The target is a putative snRNP Sm-like protein from Marine Group I. The site considered here combines a helix near its N-terminus with the strands and loops beside it, and the binder is a nanobody of 117 residues.

Target sequence: MSDEITVELLKHINKSILVKLKNLKTINGILINFDPQMNLILDKVDDVTDKDKKIDLGKVVLRGDNILTVSLSSK

Starting nanobody: EVQLVESGGGLVQPGGSLTLSCAASGFTSTPRVMAWYRQAPGKKRELVAYISIGGNTIYMKSVKGRFTISRDNAKNSVYLQMNSLRAEDTAVYYCAAIWEEDNLMYWGQGTLVTVSS

Folding the sequences together gives this model.
Amino acid sequence: MSDEITVELLKHINKSILVKLKNLKTINGILINFDPQMNLILDKVDDVTDKDKKIDLGKVVLRGDNILTVSLSSK
Amino acid sequence: EVQLVESGGGLVQPGGSLTLSCAASGFTSTPRVMAWYRQAPGKKRELVAYISIGGNTIYMKSVKGRFTISRDNAKNSVYLQMNSLRAEDTAVYYCAAIWEEDNLMYWGQGTLVTVSS
């Protein structure tokens, strides 16, 4: 995992991030931990794929190989 | 005005131990994240371990079980206890810190660790 990627992830520890999965679902949650394979632990996770129907997923362990994109911009 | 000052590097035999220290100054607040990176000759700099203000930690696979990161929030300091050192641990080790005030990563100048017979 490159230096630049880990720096950006560290800047977002305990902050909200948006993750688009390869199955095209979009989830939002607090970044708790990551590892070199981009496996993530997220807390207070919502499935926000459908803006009109948020689904509370709670705490999620997300495998890095299921990630399409991670949005790290602050809102 | 922000300074991160590493210490504790040196020459050590395989199987040996070292403790790296880093003191952070420039803000009166405690860093939200402190981390150790390392850069071996000819390689990219890589994250070794981090510790959040709440004590949450992660380690790279090759050091897990051998290295321990800890912090002293009163001194704005982070430590890396390195045990069972191997030749592949030879690198310049950099302290890094992120404060909530500006969310920028600050870097130390590095301390050299050489593991050799």
């Amino acid at each position: 995992m490159s230096d630049e990627i880990t720096v950006e992830l560290l800047k977002h520890i305990n902050k909200s991030i948006l993750v688009k999965l390869k199955n095209l679902k979009t989830i939002n949650g607090i970044l708790i931990n990551f590892d070199p394979q981009m496996n993530l632990i997220l807390d207070k996770v919502d499935d926000v794929t459908d803006k009109d129907k948020k689904i509370d997923l709670g705490k999620v362990v997300l495998r890095g190989d299921n990630i399409l994109t991670v949005s790290l911009s602050s809102k | 005005e922000v300074q991160l000052v590493e210490s504790g590097g040196g020459l050590v035999q395989p199987g040996g131990s070292l403790t790296l220290s880093c003191a952070a100054s420039g803000f009166t607040s405690t860093p939200r994240v402190m981390a150790w990176y390392r850069q071996a000759p000819g390689k990219k700099r890589e994250l070794v371990a981090y510790i959040s203000i709440g004590g949450n930690t992660i380690y790279m696979k090759s050091v897990k079980g051998r290295f321990t990161i800890s912090r002293d929030n009163a001194k704005n300091s982070v430590y890396l206890q390195m045990n069972s050192l191997r030749a592949e641990d030879t690198a310049v080790y950099y302290c890094a810190a992120i404060w909530e005030e500006d969310n920028l990563m600050y870097w130390g100048q590095g301390t050299l660790v050489t593991v050799s017979s």

All structures and binding effects described here are computed, and none has been measured. Residues are numbered sequentially along each chain, not by an antibody scheme.

At the start, binder framework residues Y37, R45, L47 and W107 lie along the target helix, which presents D3, T6, V7, L10 and K11. CDR3 also meets this helix, CDR2 reaches the target strand from N33 to D35, and CDR1 lies near target I13. Each variant is built on the current lead, the best design so far, and compared with it.

## Variant 1: position 98

With I98->V in CDR3, the nanobody is predicted to bind better, and this variant becomes the current lead. Isoleucine touches target L10 and K11, whereas valine, one carbon smaller, touches only K11. Elsewhere, binder Y37 gains a hydrogen bond to the backbone of target V7, and binder R32 settles against target K15. The smaller side chain may let its neighbours fit more closely.

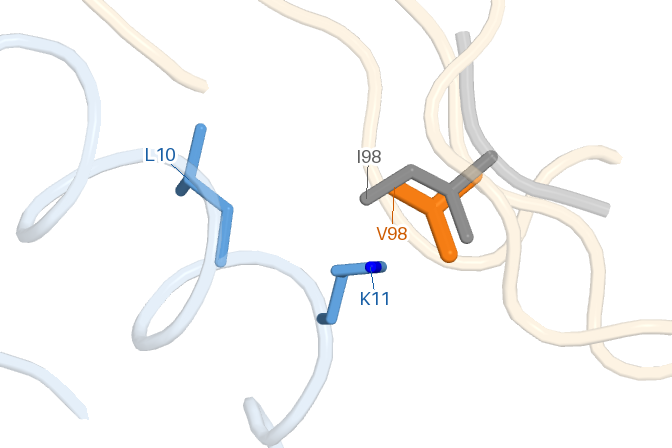
I98->V beside target L10 and K11, with the old side chain gray, the new one orange and target residues blue. Throughout, dashed lines are the polar contacts of just the one model drawn; some don't hold up in repeat predictions, and the text doesn't count them.

## Variant 2: positions 58 and 105

Combining I58->N in CDR2 with M105->D in CDR3 gives a variant predicted to bind worse. Binder N58 keeps isoleucine's contact with target D35 and adds hydrogen bonds to target N33 and the F34 backbone. Binder D105 forms a salt bridge with target K11 but loses methionine's contact with L10. Placing a charge beside the helix's hydrophobic face may cost more than the new bonds return, though neither change is tested alone.

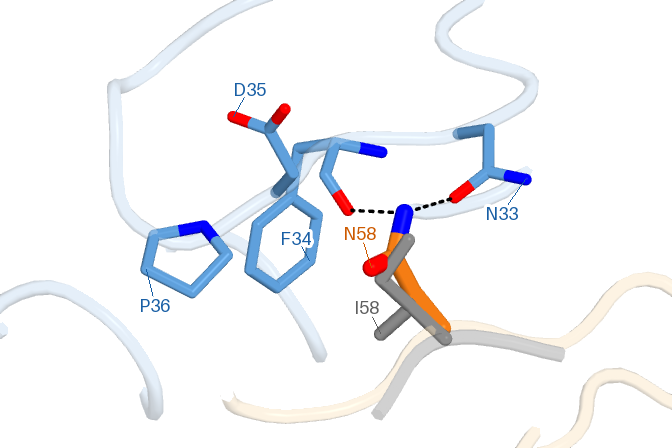
I58->N with target N33, F34, D35 and P36.

## Variant 3: positions 100 and 102

The CDR3 changes E100->Q and D102->Y make predicted binding far worse. In the current lead, binder E100 forms a salt bridge with target K15, which neutral glutamine cannot do, while D102 has no stable partner. The variant cannot be placed reliably on the target, so the contacts leave the size of the loss unexplained.

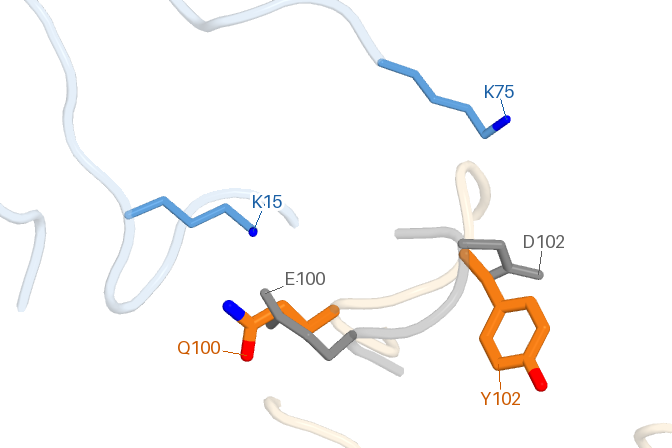
E100->Q and D102->Y laid onto the current lead's pose, with target K15 and K75.

## Variant 4: position 58

A variant carrying only I58->Q is predicted to bind worse. Glutamine still touches target D35 and adds a hydrogen bond to the F34 backbone. However, binder Y37 loses its hydrogen bonds to target T6 and V7, and binder R45 loses its salt bridge with target D3. The longer side chain may satisfy the strand by shifting the framework on the helix.

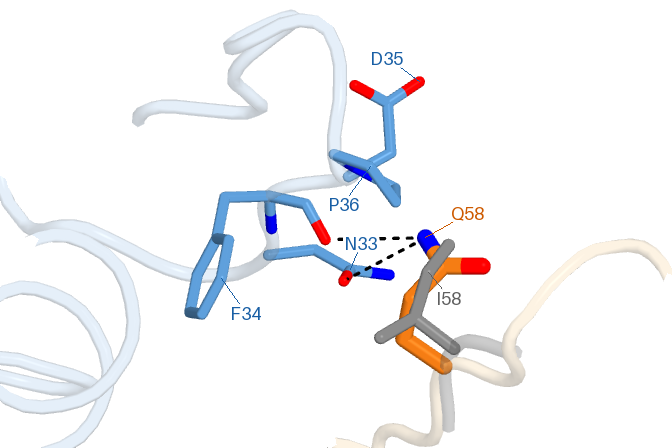
I58->Q beside target N33, F34, D35 and P36.

## Variant 5: positions 32, 52 and 105

This variant joins R32->D in CDR1, S52->Y in CDR2 and M105->V in CDR3, and is predicted to bind far worse. No dependable complex emerges. Aspartate cannot donate the hydrogen bonds that arginine makes to the target backbone at K11 and I13. Tyrosine adds bulk where serine only grazes target I13, and valine has less reach than methionine toward target V7 and L10. Any of these could contribute.

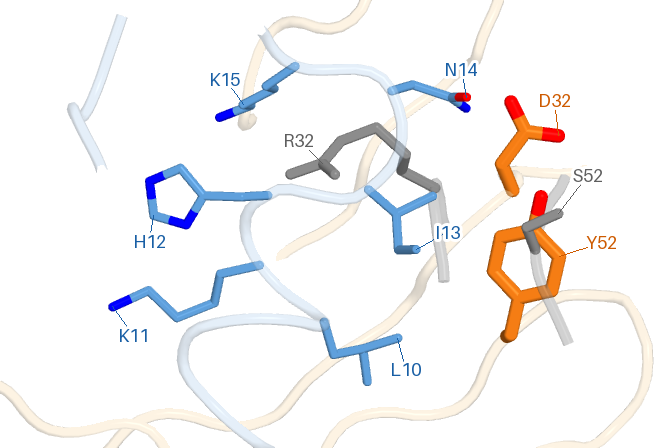
R32->D and S52->Y with target residues L10 through K15.

## Variant 6: position 50

Y50->R alone, in CDR2, is predicted to bind far worse. The tyrosine ring rests on target L10, I13 and F34, and the residue hydrogen bonds to target N33 and the F34 backbone. With arginine, the binding arrangement becomes uncertain. A flexible, charged side chain is probably a poor cover for this hydrophobic patch.

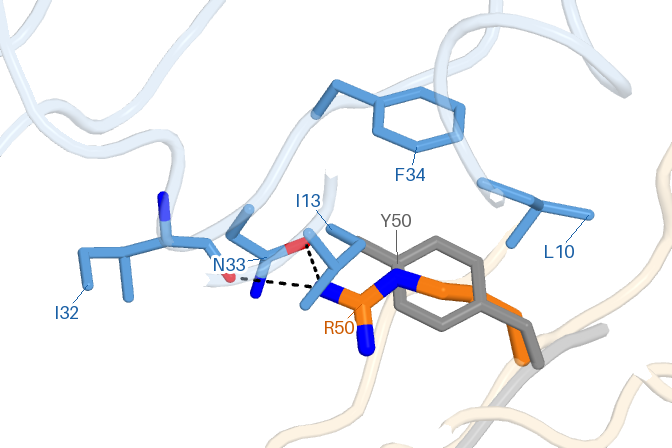
Y50->R among target L10, I13, I32, N33 and F34.

## Variant 7: positions 32 and 58

Predicted binding is far worse with R32->E and I58->L, and the nanobody finds no convincing placement. Leucine reshapes the side chain next to target D35 but keeps its character. Glutamate is the more drastic change: like aspartate, it cannot donate hydrogen bonds to the target backbone near I13. That suggests acids suit binder position 32 poorly, even with target K15 nearby, although neither acid is tried alone.

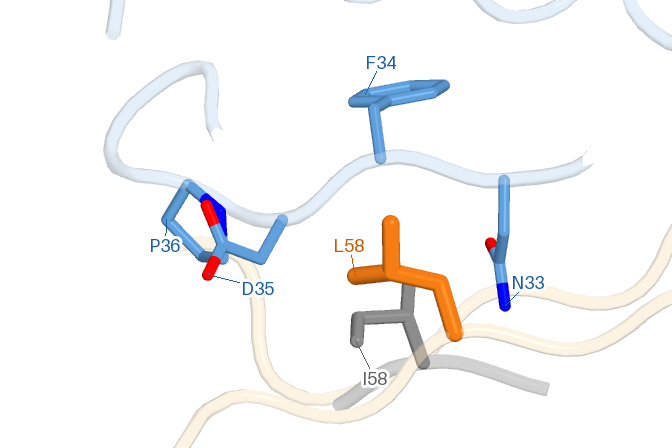
I58->L with target N33, F34, D35 and P36.

## Variant 8: positions 50 and 104

With Y50->W and the CDR3 change L104->P, the design is predicted to bind far worse, and its position on the target is unresolved. Tryptophan may be too large for tyrosine's place against target L10, I13 and F34. Binder L104 only brushes target K11, but proline restricts the backbone and could distort the loop.

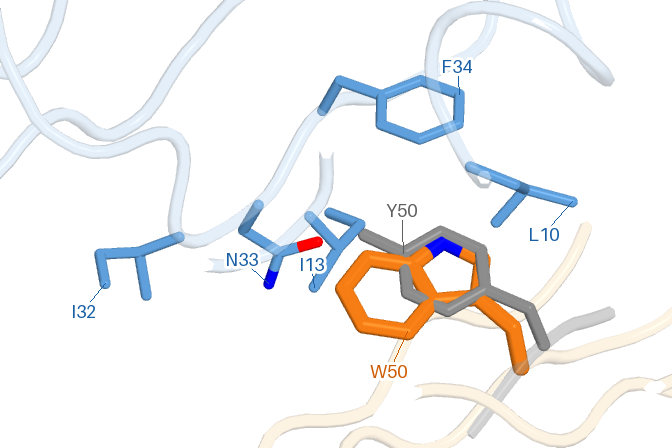
Y50->W among target L10, I13, I32, N33 and F34.

## Variant 9: positions 53 and 100

Pairing I53->N in CDR2 with E100->Y yields a nanobody predicted to bind far worse. Binder I53 has only marginal contact with target N14, and tyrosine at 100 trades the salt bridge to target K15 for a bulky ring. Without a trustworthy model of the complex, the cause remains open.

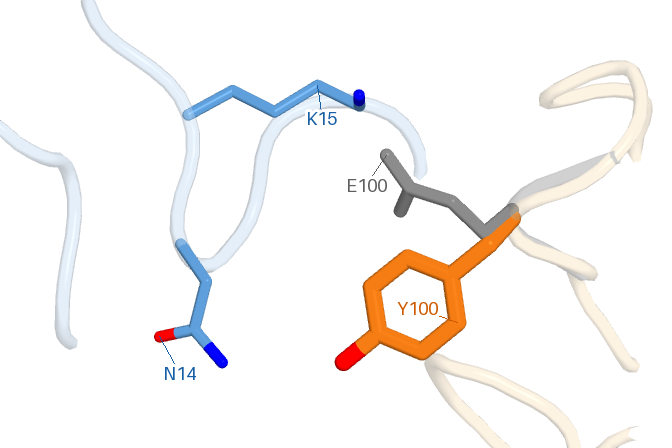
E100->Y laid onto the current lead's pose, with target N14 and K15.

## Variant 10: positions 33, 56 and 98

V33->L, N56->Q and V98->Q, one in each CDR, together make predicted binding far worse. Binder V33 sits against target L10 and I13, binder V98 meets target K11, and binder N56 hardly reaches target I32. No reliable structure shows the new contacts, but larger side chains at 33 and 98 may crowd the helix.

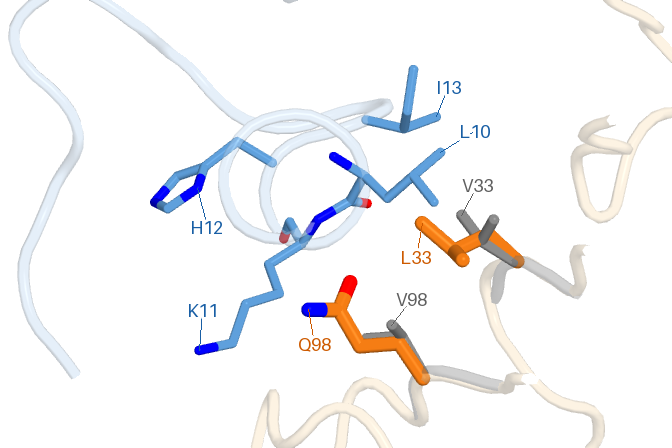
V98->Q and V33->L laid onto the current lead's pose, with target L10, K11, H12 and I13.

## Variant 11: positions 50, 102 and 105

The variant with Y50->F, D102->E and M105->F is predicted to bind far worse and has no well-defined pose. Phenylalanine at 50 keeps the ring but lacks the hydrogen-bonding hydroxyl, and binder D102 has no lasting contact to lose. At 105, a rigid ring may fit target V7 and L10 less readily than flexible methionine. The effects cannot be separated here.

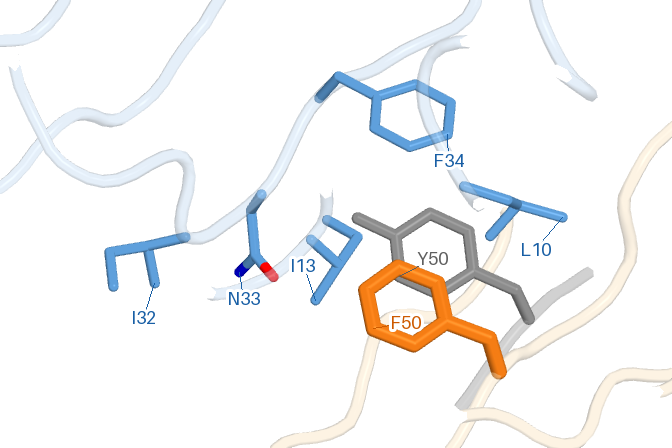
Y50->F among target L10, I13, I32, N33 and F34.

## Variant 12: positions 33 and 105

When V33->L accompanies M105->Y, the nanobody is predicted to bind far worse. Both original residues touch target L10, and both replacements are larger. Crowding around that leucine is a plausible reason, though the modelled complex is too uncertain to show it.

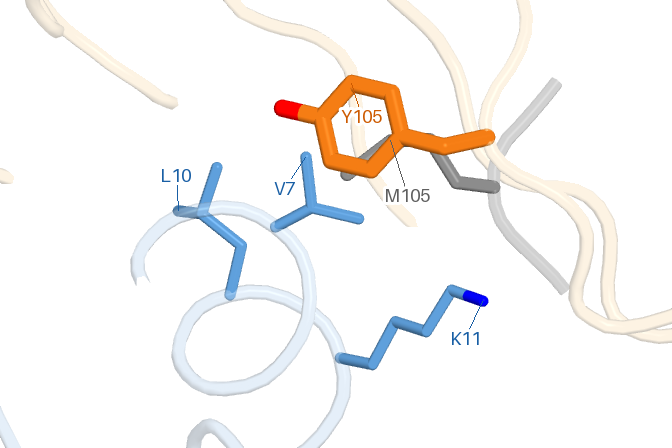
M105->Y beside target V7, L10 and K11.

## Variant 13: positions 58 and 103

I58->L with N103->R in CDR3 is predicted to bind worse. Where asparagine only skims target K11 and K15, arginine hydrogen bonds to target H12 and the S73 backbone, but brings its positive charge close to K15. Binder L58 adds contact with target F34, while binder L47 loses its contact with that residue and Y50 its hydrogen bond to it. Repulsion and these losses may outweigh the gains.

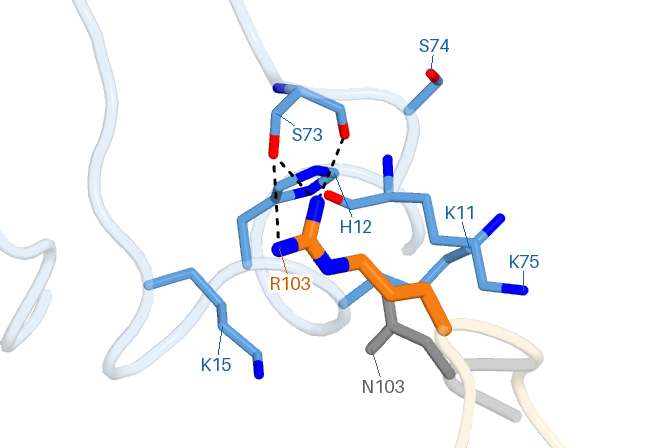
N103->R with target K11, H12, K15, S73, S74 and K75.

## Variant 14: positions 32, 50 and 58

Together, R32->N, Y50->F and I58->N give a design predicted to bind better, and all three join V98 in the current lead. Binder N32 keeps a hydrogen bond to the target I13 backbone, loses the one to K11 and gains one to N14. It also removes a positive charge from beside target K15, although binder E100 loses its salt bridge there.

Binder F50 still covers target L10, I13 and F34. Tyrosine's hydrogen bonds to target N33 and the F34 backbone are now made by binder N58, and the backbone of binder T57 also bonds to N33. Y50->F and I58->N each appeared in a variant that fared worse, so their value seems to depend on the accompanying changes.

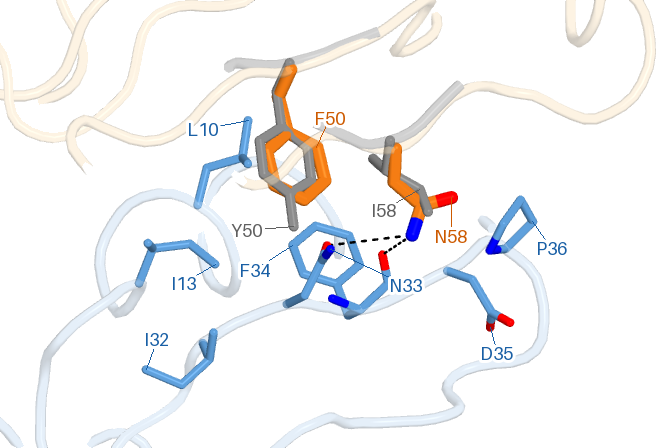
Y50->F and I58->N with target L10, I13 and I32 through P36.

## Variant 15: positions 54 and 100

Adding G54->N in CDR2 and E100->S, the next variant is predicted to bind better and becomes the current lead. Glycine has no consistent contact, whereas asparagine hydrogen bonds to target N14. At binder position 100, glutamate and serine alike scarcely touch target K15. The new bond is the most visible explanation, but shedding an unpaired charge may also help.

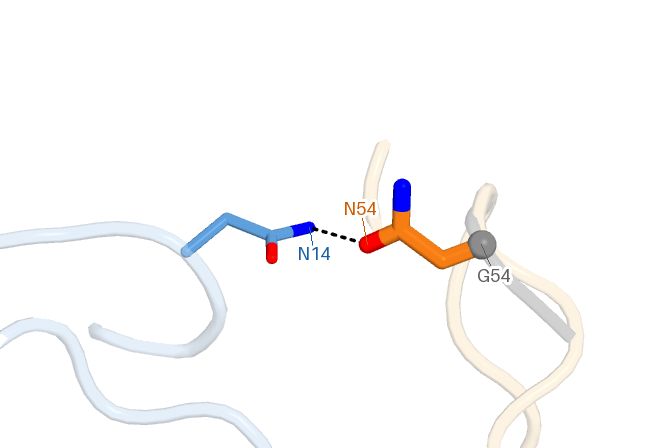
G54->N beside target N14.

## Variant 16: position 50

The single change F50->I leaves the nanobody predicted to bind far worse, with no credible pose, so F50 stays. Isoleucine is hydrophobic too, but its shorter, branched shape probably cannot span target L10 and F34 as the flat ring does.

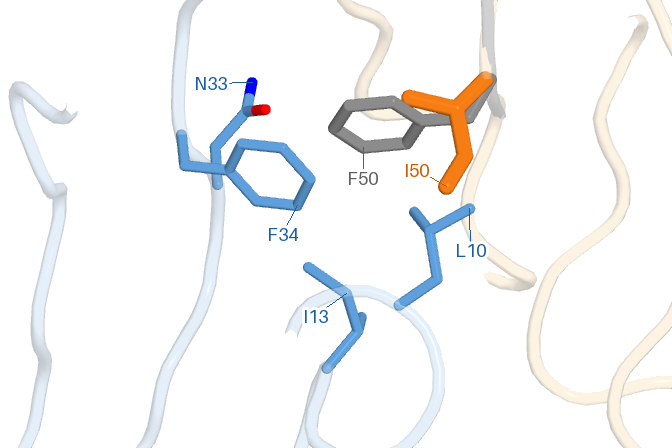
F50->I laid onto the current lead's pose, with target L10, I13, N33 and F34.

## The resulting design

The best design overall is variant 15, which carries R32->N, Y50->F, G54->N, I58->N, I98->V and E100->S. It is predicted to bind far better than the starting nanobody, and its interface is modelled with confidence.

Final sequence: EVQLVESGGGLVQPGGSLTLSCAASGFTSTPNVMAWYRQAPGKKRELVAFISINGNTNYMKSVKGRFTISRDNAKNSVYLQMNSLRAEDTAVYYCAAVWSEDNLMYWGQGTLVTVSS

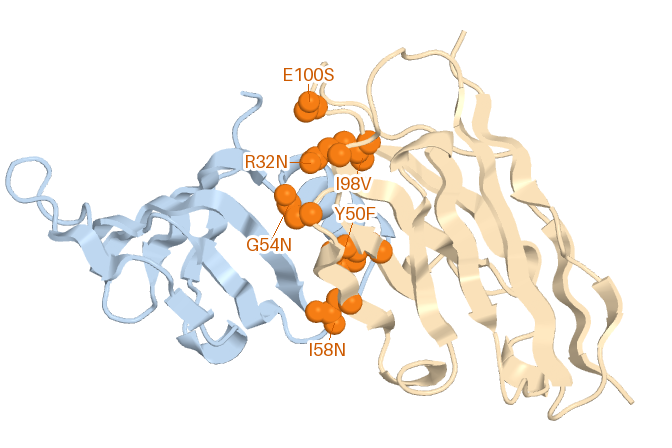
The final complex, with the target pale blue, the binder pale orange and side chains that differ from the start as orange spheres.

## What this target wants from a binder

The predictions favor a closely fitted hydrophobic cover over target V7, L10, I13 and F34. Binder position 50 does best with a six-membered aromatic ring, supported by V33, L47, M105 and W107, and valine is preferred to isoleucine at 98. In the framework, binder Y37 hydrogen bonds to the helix and R45 pairs with target D3.

Around that core, they favor short, neutral hydrogen-bonding side chains: asparagines at binder positions 32 and 54 for target N14, and at 58 for target N33 and the F34 backbone. A salt bridge to target K15 appears dispensable, with serine sufficient at binder position 100.

The clearest things to avoid in the binder are arginine or isoleucine at 50 and glutamine at 58, each tested alone. Acids at 32, larger residues at 33 and replacements for M105 also look unfavorable, though that evidence comes only from combined changes. New contacts at the edge are not expected to help if they disturb the fit across the rest of the site.